Nanobody Variants Against a Vibrionaceae STAS Domain Protein

The target is a STAS domain-containing protein from Vibrionaceae, possibly a single domain of it. The site is a helical surface and an adjoining loop.

Target sequence: MGFSLGEQLDITQVMDLKDRLQAELEQSDSLLIDGSEVSRVDAPGLQLLLTARNLCNNQSIGWKWEGASGELVGAAKTLGLIEPLGLVDFAE

Starting nanobody (VHH): QLQLVESGGGLVQAGGSLRLSCTASGSSDYLGWFRQGPGKEREFVAVIDVSSGTTYYVDSVKGRFTISRDNAKNTLYLQMNSLKSEDTAVYYCAAIALRTLANDYWGKGTRVTVSS

The two are predicted to dock like this:
């Protein structure tokens, strides 16, 4: 249904995730993101998401979250990326 | 255009050492090493953030492998110590773009064989 980030939003997966993101964005006018399974996250992984968000904004592609794990939200909060990534509804 | 050329692979006995080199011209966000063992998928080994110098390693090589870069020579190195048979693989140099969705680049690979 949505675009799944899988379990590892980190350096080990960013190249594969980037390829999958590029393919999805070429075929859609909105991106519905499922981050509910993310258990490992690092700065490269979050950088990829920020890059994708900026592309979506520049091309008027919708950016919506279907879900976000505590690990993802926690890492984004630590790095000040809650608002830039559109995760406000998942932060408390 | 970014070009990646690896060297330094070879046959080595377990417990030995090798140093891989990769000449990498052009700009990228991360430079690193991946490897593909016989019958296996390509896996992450190590990368260095070009701007900050921060390094990342897969757990199985921590303490044994060291990634470094010589900016004057545009050369990326992977020092591999205490080699094990499980390190046998084709090692690829890679240049990774994350601040744009530009293409990633791969070298042709250099073979490392660790004999018992």
């Amino acid at each position: 249904m949505g675009f799944s980030l899988g379990e590892q939003l980190d350096i080990t997966q960013v190249m594969d995730l980037k390829d999958r993101l590029q393919a999805e964005l070429e075929q859609s006018d909105s991106l519905l993101i499922d981050g509910s399974e993310v258990s490992r996250v690092d700065a490269p992984g979050l950088q990829l998401l920020l890059t994708a968000r900026n592309l979506c904004n520049n091309q008027s592609i919708g950016w919506k979250w279907e879900g976000a794990s505590g690990e993802l939200v926690g890492a984004a909060k630590t790095l000040g990326l809650i608002e830039p990534l559109g995760l406000v509804d998942f932060a408390e | 255009q970014l070009q990646l050329v690896e060297s330094g692979g070879g046959l080595v006995q377990a417990g030995g050492s090798l140093r891989l080199s990769c000449t990498a011209s052009g700009s990228s966000d991360y430079l690193g090493w991946f490897r593909q063992g016989p019958g296996k998928e390509r896996e992450f080994v190590a990368v260095i953030d070009v701007s900050s110098g921060t390094t990342y390693y897969v757990d199985s090589v921590k303490g044994r492998f060291t990634i470094s870069r010589d900016n004057a020579k545009n050369t990326l190195y992977l020092q591999m110590n205490s080699l094990k048979s499980e390190d046998t693989a084709v090692y690829y140099c890679a240049a990774i773009a994350l601040r744009t969705l530009a293409n990633d680049y791969w070298g042709k690979g250099t073979r490392v064989t660790v004999s018992s």

The site mixes nonpolar target residues, including Ile11, Met15, Pro44 and Leu55, with polar ones such as Lys18, Asp19, Gln22 and Thr51. Numbering is sequential along each chain and follows no antibody scheme. All structures and binding effects here are computed, not measured. Each step changes the nanobody and is compared with the working design, the best variant up to that point.

What does Tyr56Ile do to the starting design?

Prediction: The effect is positive, and this becomes the working design. The tyrosine lies against target Ile11 and Pro44, while the smaller isoleucine touches only Pro44. A compact nonpolar side chain may fit more easily here, though the contacts alone do not explain the gain.

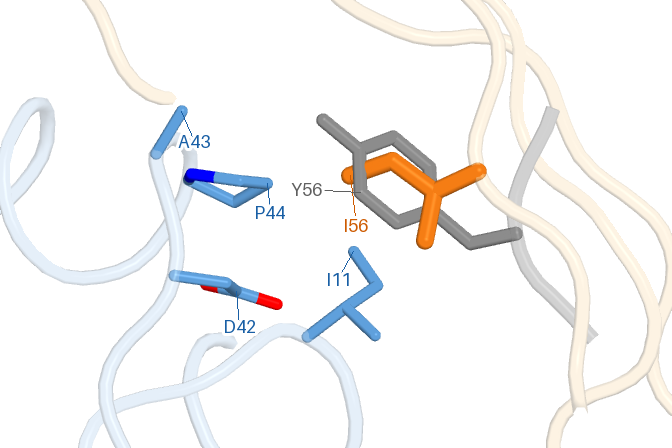
Tyr56Ile, with the old side chain gray, the new one orange, and target Ile11, Asp42, Ala43 and Pro44 blue. Here and below, any dashes link polar atoms that lie close in one sampled model; only those that persist from model to model count as bonds in the text.

How does Ile56Trp with Leu98Ile compare?

Prediction: The pair underperforms in silico and is set aside. Binder Trp56 reaches target Ile11 as well as Pro44, and Ile98 keeps the leucine's partners while adding target Gln47. Touching more of the target is evidently not enough, and either change could be responsible.

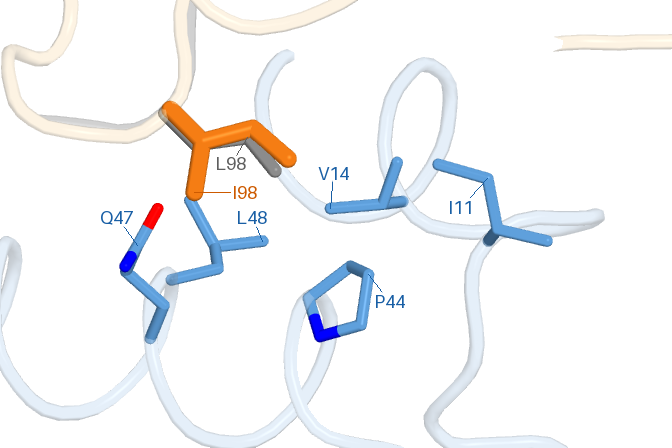
Leu98Ile beside target Val14, Pro44, Gln47 and Leu48.

What follows from Ala97Leu, Leu98Thr, Leu101Ala and Ala102Glu together?

Prediction: The variant is expected to be a weaker binder and is dropped. Threonine at binder position 98 gives up target Val14 and Leu48. Alanine at 101 still meets target Leu55 and makes a backbone hydrogen bond to Gln22, but no longer rests against Lys18 or Gln22. Shrinking both leucines plausibly leaves less nonpolar surface buried.

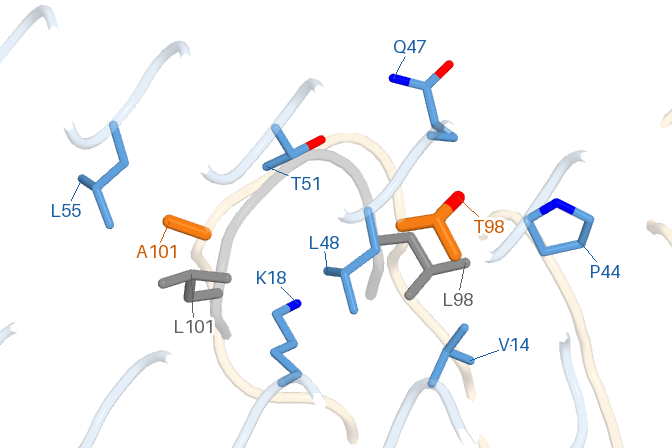
Leu98Thr and Leu101Ala with target Val14, Lys18, Leu48 and Leu55.

What about Ser52Asp with Arg99Gly?

Prediction: The effect is about neutral, so the working design stays. Binder position 52 has no lasting contact either way. Glycine loses the arginine's contact with target Gln47, which binder Leu98 picks up amid other gains and losses. The arginine appears dispensable.

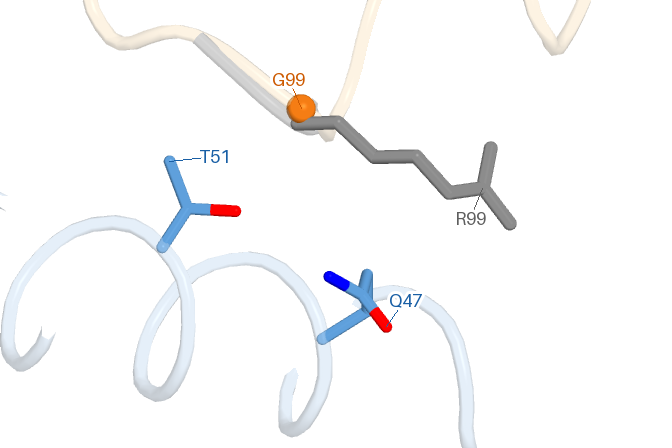
Arg99Gly near target Gln47 and Thr51.

How do Ile96Ala and Arg99Tyr fare?

Prediction: They come out behind and are not kept. Binder position 96 still touches target Met15, and 99 still touches Gln47, so the contacts give no clear cause. Alanine may cover the methionine less fully, or tyrosine may fit poorly.

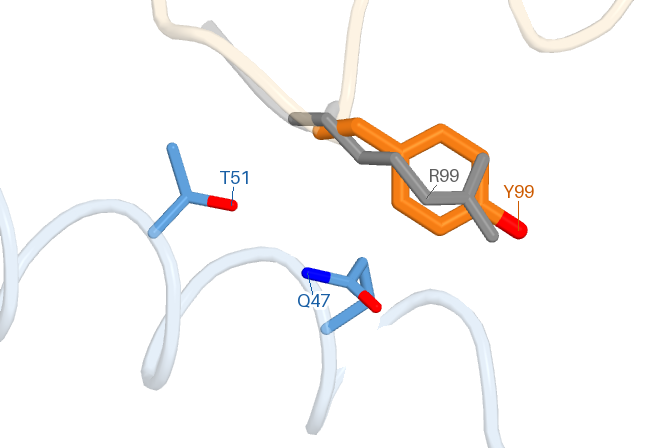
Arg99Tyr beside target Gln47 and Thr51.

What happens with Ile56Arg, Leu98Tyr, Thr100Ala and Asp104Ala?

Prediction: The effect is strongly negative, and the changes are discarded. The variant cannot be placed reliably on the target. In the working design, Leu98 sits among target Val14, Pro44 and Leu48, and Asp104 forms a salt bridge with target Lys18. Crowding that patch and removing the charge pair are both possible costs.

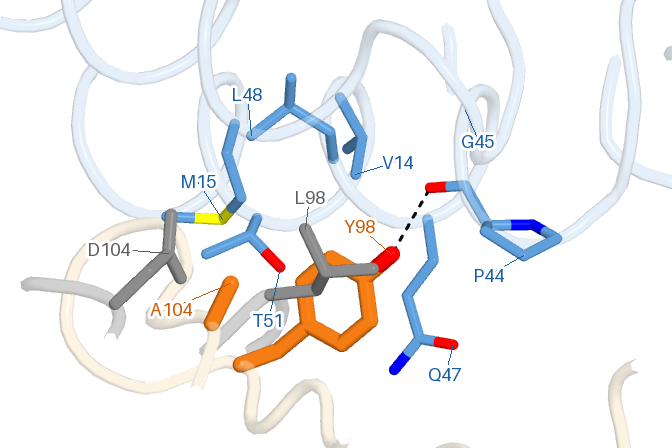
Leu98Tyr and Asp104Ala with target Val14, Met15, Pro44 and Leu48.

Where do Ala97Pro, Arg99Trp, Thr100Asp and Ala102Phe leave the design?

Prediction: This combination underperforms in silico and is left out. Binder positions 97 and 102 lose their backbone hydrogen bonds to target Lys18. Asp100 makes one instead, while Phe102 bonds through the backbone to target Gln22 and leans on Leu55. The loop seems to settle differently, perhaps less favorably, around the lysine.

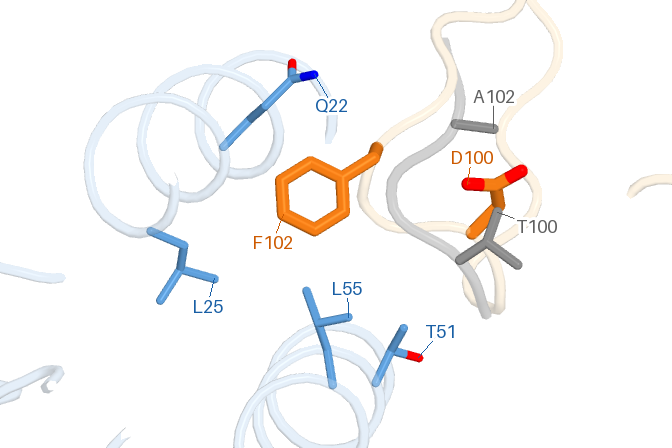
Ala102Phe and Thr100Asp near target Gln22, Leu25, Thr51 and Leu55.

What does Arg99Leu do alone?

Prediction: Weaker binding is expected, so arginine stays. Both side chains lie against target Gln47, leaving the loss unexplained by contacts. Leucine may be less suited to this polar edge of the site.

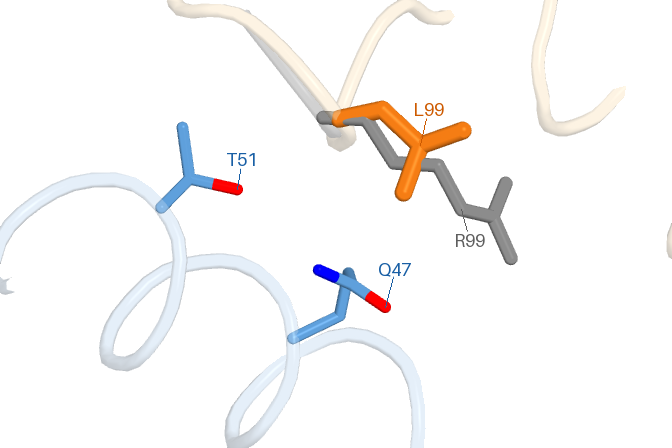
Arg99Leu next to target Gln47 and Thr51.

How does the design respond to Ile96Trp and Leu98His?

Prediction: It comes out far behind, and neither change is retained. No dependable bound structure emerges. The original isoleucine covers target Met15 and the leucine fills the patch around target Leu48, so a bulky ring and a more polar side chain could each disturb a close nonpolar fit.

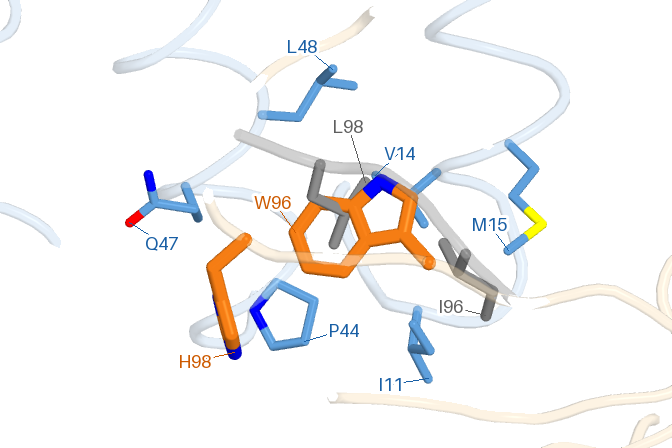
Ile96Trp and Leu98His with target Val14, Met15, Pro44 and Leu48.

What comes of Val47Glu, Ala97Leu, Leu101Gly and Asn103Ser?

Prediction: A much weaker binder is expected, and the working design stands. The variant's placement is uncertain. Glutamate puts a charge where binder Val47 meets target Ile11, and glycine removes the side chain spanning target Lys18, Gln22 and Leu55. Either might be costly.

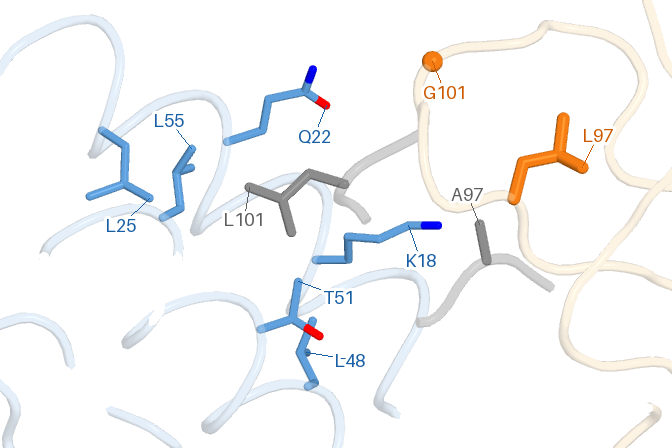
Leu101Gly and Ala97Leu, overlaid on the earlier design's pose, with target Lys18, Gln22 and Leu55.

What is the effect of Arg99Asn?

Prediction: It comes out roughly level and is not adopted. Asparagine leaves target Gln47 and only grazes Thr51, while binder Leu98 takes up Gln47, as in the glycine variant. Position 99 seems not to need a firm contact of its own.

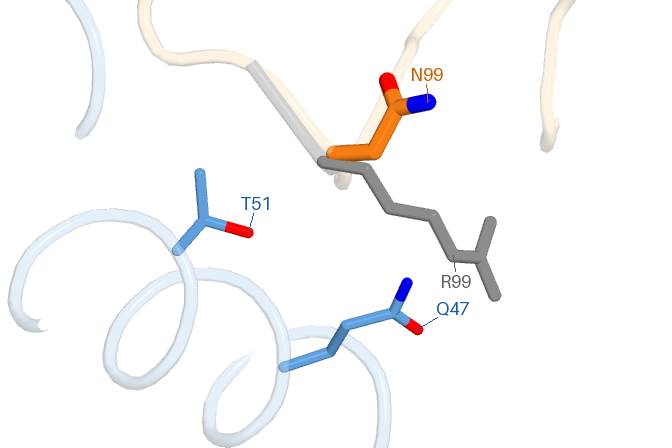
Arg99Asn near target Gln47 and Thr51.

How do Asp29Ser, Ile96Ala, Leu98Arg and Ala102Phe compare?

Prediction: They underperform by a wide margin in silico and are dropped. The modelled complex is too uncertain to read. Binder Asp29 has no stable contact to lose, whereas arginine at 98 would bring a charge to the target's nonpolar patch. That is a plausible cause, but the changes at 96 and 102 also occur in earlier variants that fall behind.

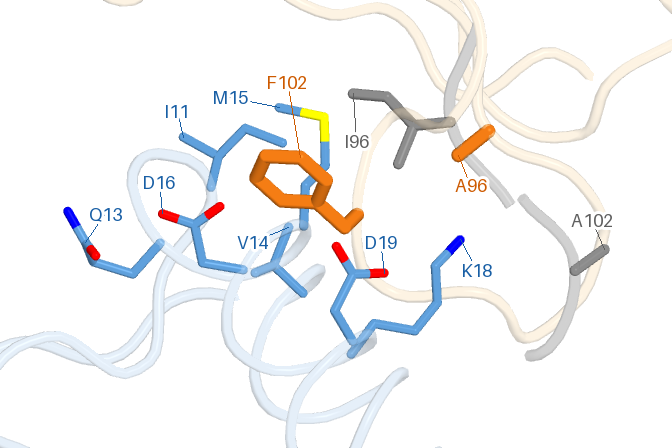
Ala102Phe and Ile96Ala, overlaid on the earlier design's pose, with target Ile11, Met15, Lys18 and Asp19.

What do Thr100Ser and Asn103Trp do together?

Prediction: The effect is strongly negative, so the pair is set aside. No trustworthy binding orientation is found. Both original residues only brush target Lys18, so lost contacts explain little. There may be no room for tryptophan.

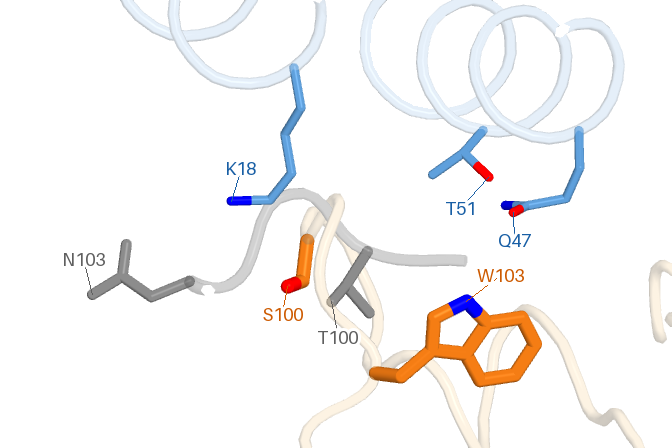
Thr100Ser and Asn103Trp beside target Lys18, Gln47 and Thr51.

What if Thr100Ser is paired with Ala97Tyr?

Prediction: The pair comes out ahead and joins the working design. Binder Tyr97 keeps the backbone hydrogen bond to target Lys18, and Ser100 remains at the fringe of Lys18 and Thr51, so the contacts do not reveal why. Serine's acceptability here points to Asn103Trp as the likelier problem in the previous step.

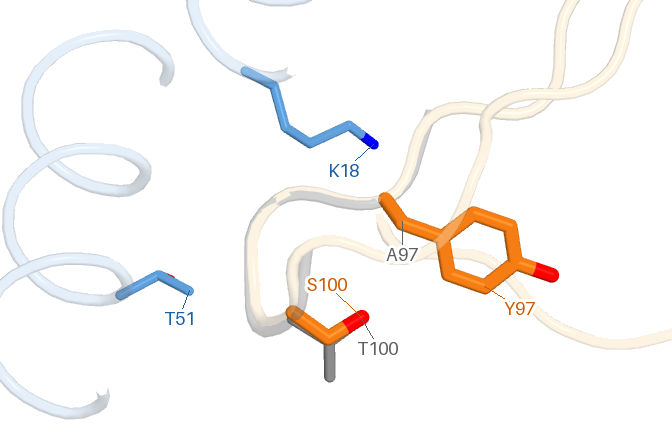
Ala97Tyr and Thr100Ser near target Lys18 and Thr51.

How does the design fare with Tyr97Glu, Arg99Ser, Leu101His and Asp104Trp?

Prediction: It is expected to bind far more weakly, and none of these is kept. Its position on the target is unresolved. Tryptophan cannot replace the salt bridge from binder Asp104 to target Lys18, and histidine may suit target Leu55 less well than leucine does.

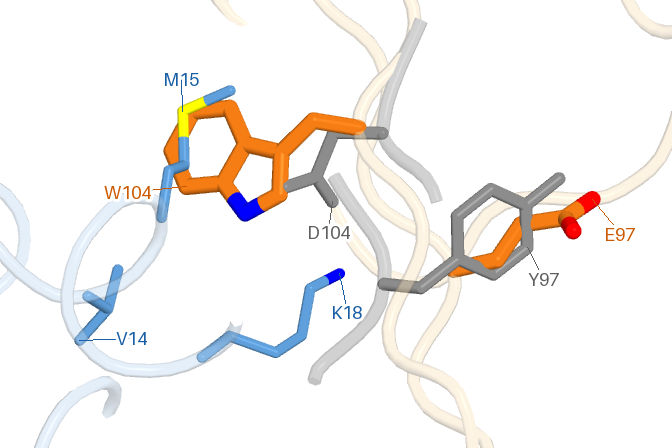
Asp104Trp and Tyr97Glu, overlaid on the earlier design's pose, with target Val14, Met15 and Lys18.

What results from Tyr97Val, Ser100Thr, Leu101Ile and Tyr105Pro?

Prediction: The variant outperforms in silico and becomes the working design. Binder Ile101 keeps target Gln22 and Leu55, leaves Lys18, and adds Leu21, Thr51 and Ala52. The restored Thr100 gains a backbone hydrogen bond to target Lys18, Val97 retains one, and position 105 still has no lasting contact. Elsewhere, binder Tyr30 and Ile96 replace Phe44 against target Ile11, while Ile56 loses target Pro44 and Leu98 trades Val14 for Gln47. Better seating of Ile101 against the helices may help, but no change is tested alone.

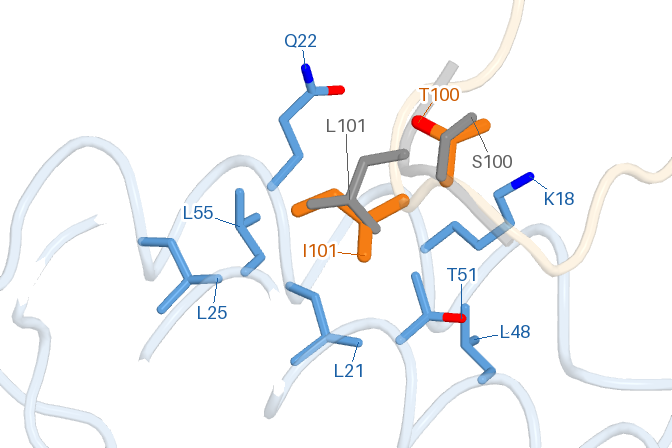
Leu101Ile and Ser100Thr with target Lys18, Leu21, Gln22, Thr51 and Leu55.

What about Leu98Arg, Arg99Gly, Ile101Leu and Asn103Phe?

Prediction: The set comes out far behind and is discarded. It yields no reliable complex. In the working design, Asn103 now lies against target Met15 and Lys18 and hydrogen bonds to Lys18, Asp19 and the Met15 backbone. A phenylalanine side chain cannot make those bonds, and arginine at 98 is again a suspect.

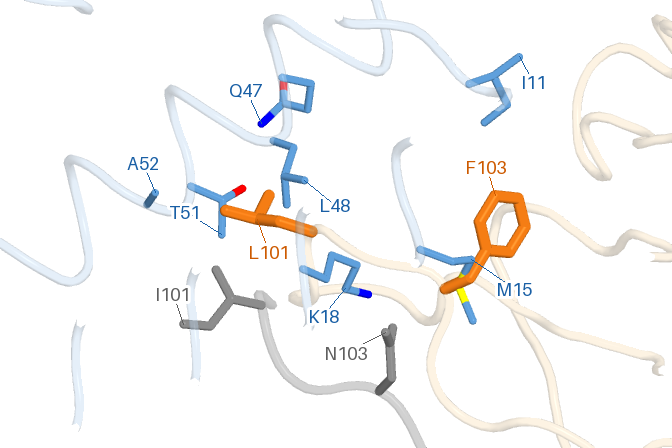
Ile101Leu and Asn103Phe, overlaid on the earlier design's pose, with target Met15, Lys18, Thr51 and Ala52.

What do Thr100Asp and Asn103Lys do?

Prediction: The effect is strongly negative, and the working design is unchanged. Binder Asp100 adds a salt bridge to target Lys18, but Lys103 loses the asparagine's hydrogen bonds and only skims target Asp19 and Gln22. Binder Ile101 also loses target Ala52. The new charge pair apparently cannot make up for a well-fitted polar network.

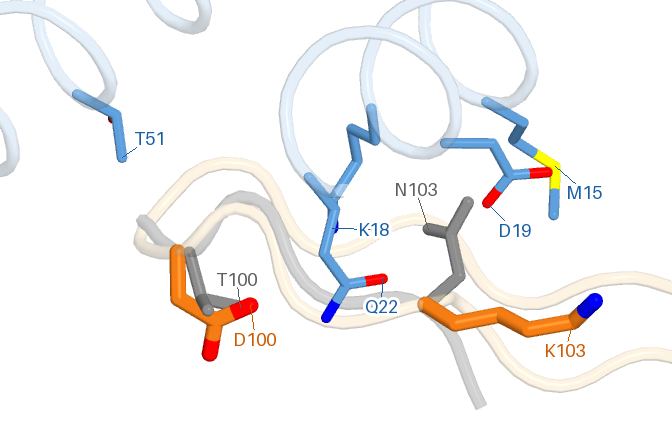
Asn103Lys and Thr100Asp near target Met15, Lys18, Asp19 and Gln22.

The best design overall carries Tyr56Ile, Ala97Val, Leu101Ile and Tyr105Pro. It comes out far ahead of the start in the prediction, with a confidently modelled interface.

Final nanobody: QLQLVESGGGLVQAGGSLRLSCTASGSSDYLGWFRQGPGKEREFVAVIDVSSGTTIYVDSVKGRFTISRDNAKNTLYLQMNSLKSEDTAVYYCAAIVLRTIANDPWGKGTRVTVSS

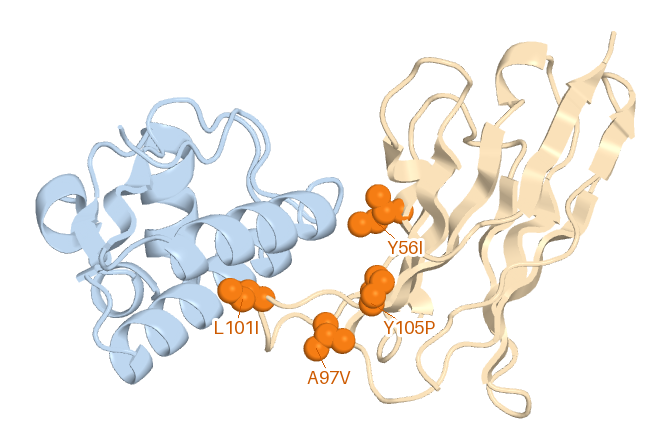
The whole final complex, with the target pale blue, the binder pale orange, and side chains that differ from the start as orange spheres.

What does this target want from a binder? The predictions favor an interface carried mainly by the nanobody's third binding loop, with aliphatic side chains on the nonpolar patches: Ile96 on target Ile11 and Met15, Leu98 by target Pro44, and Ile101 among target Leu21, Ala52 and Leu55. Binder Tyr30, Phe34, Val47 and Trp106 add cover around target Ile11 and Met15. The favored polar arrangement surrounds target Lys18 with backbone hydrogen bonds from binder positions 97, 100 and 102, while Asn103 links Met15, Lys18 and Asp19. Position 97 accepts alanine, tyrosine or valine, 56 does better with isoleucine than tyrosine, and 99 tolerates arginine, asparagine or glycine better than leucine.

The predictions disfavor charged or aromatic residues at binder position 98, much smaller or larger ones at 96, tiny ones at 101, and replacing Asn103 or Asp104, although the latter's salt bridge is not among the final contacts. These cautions rest on changes made in combination, so each remains an inference.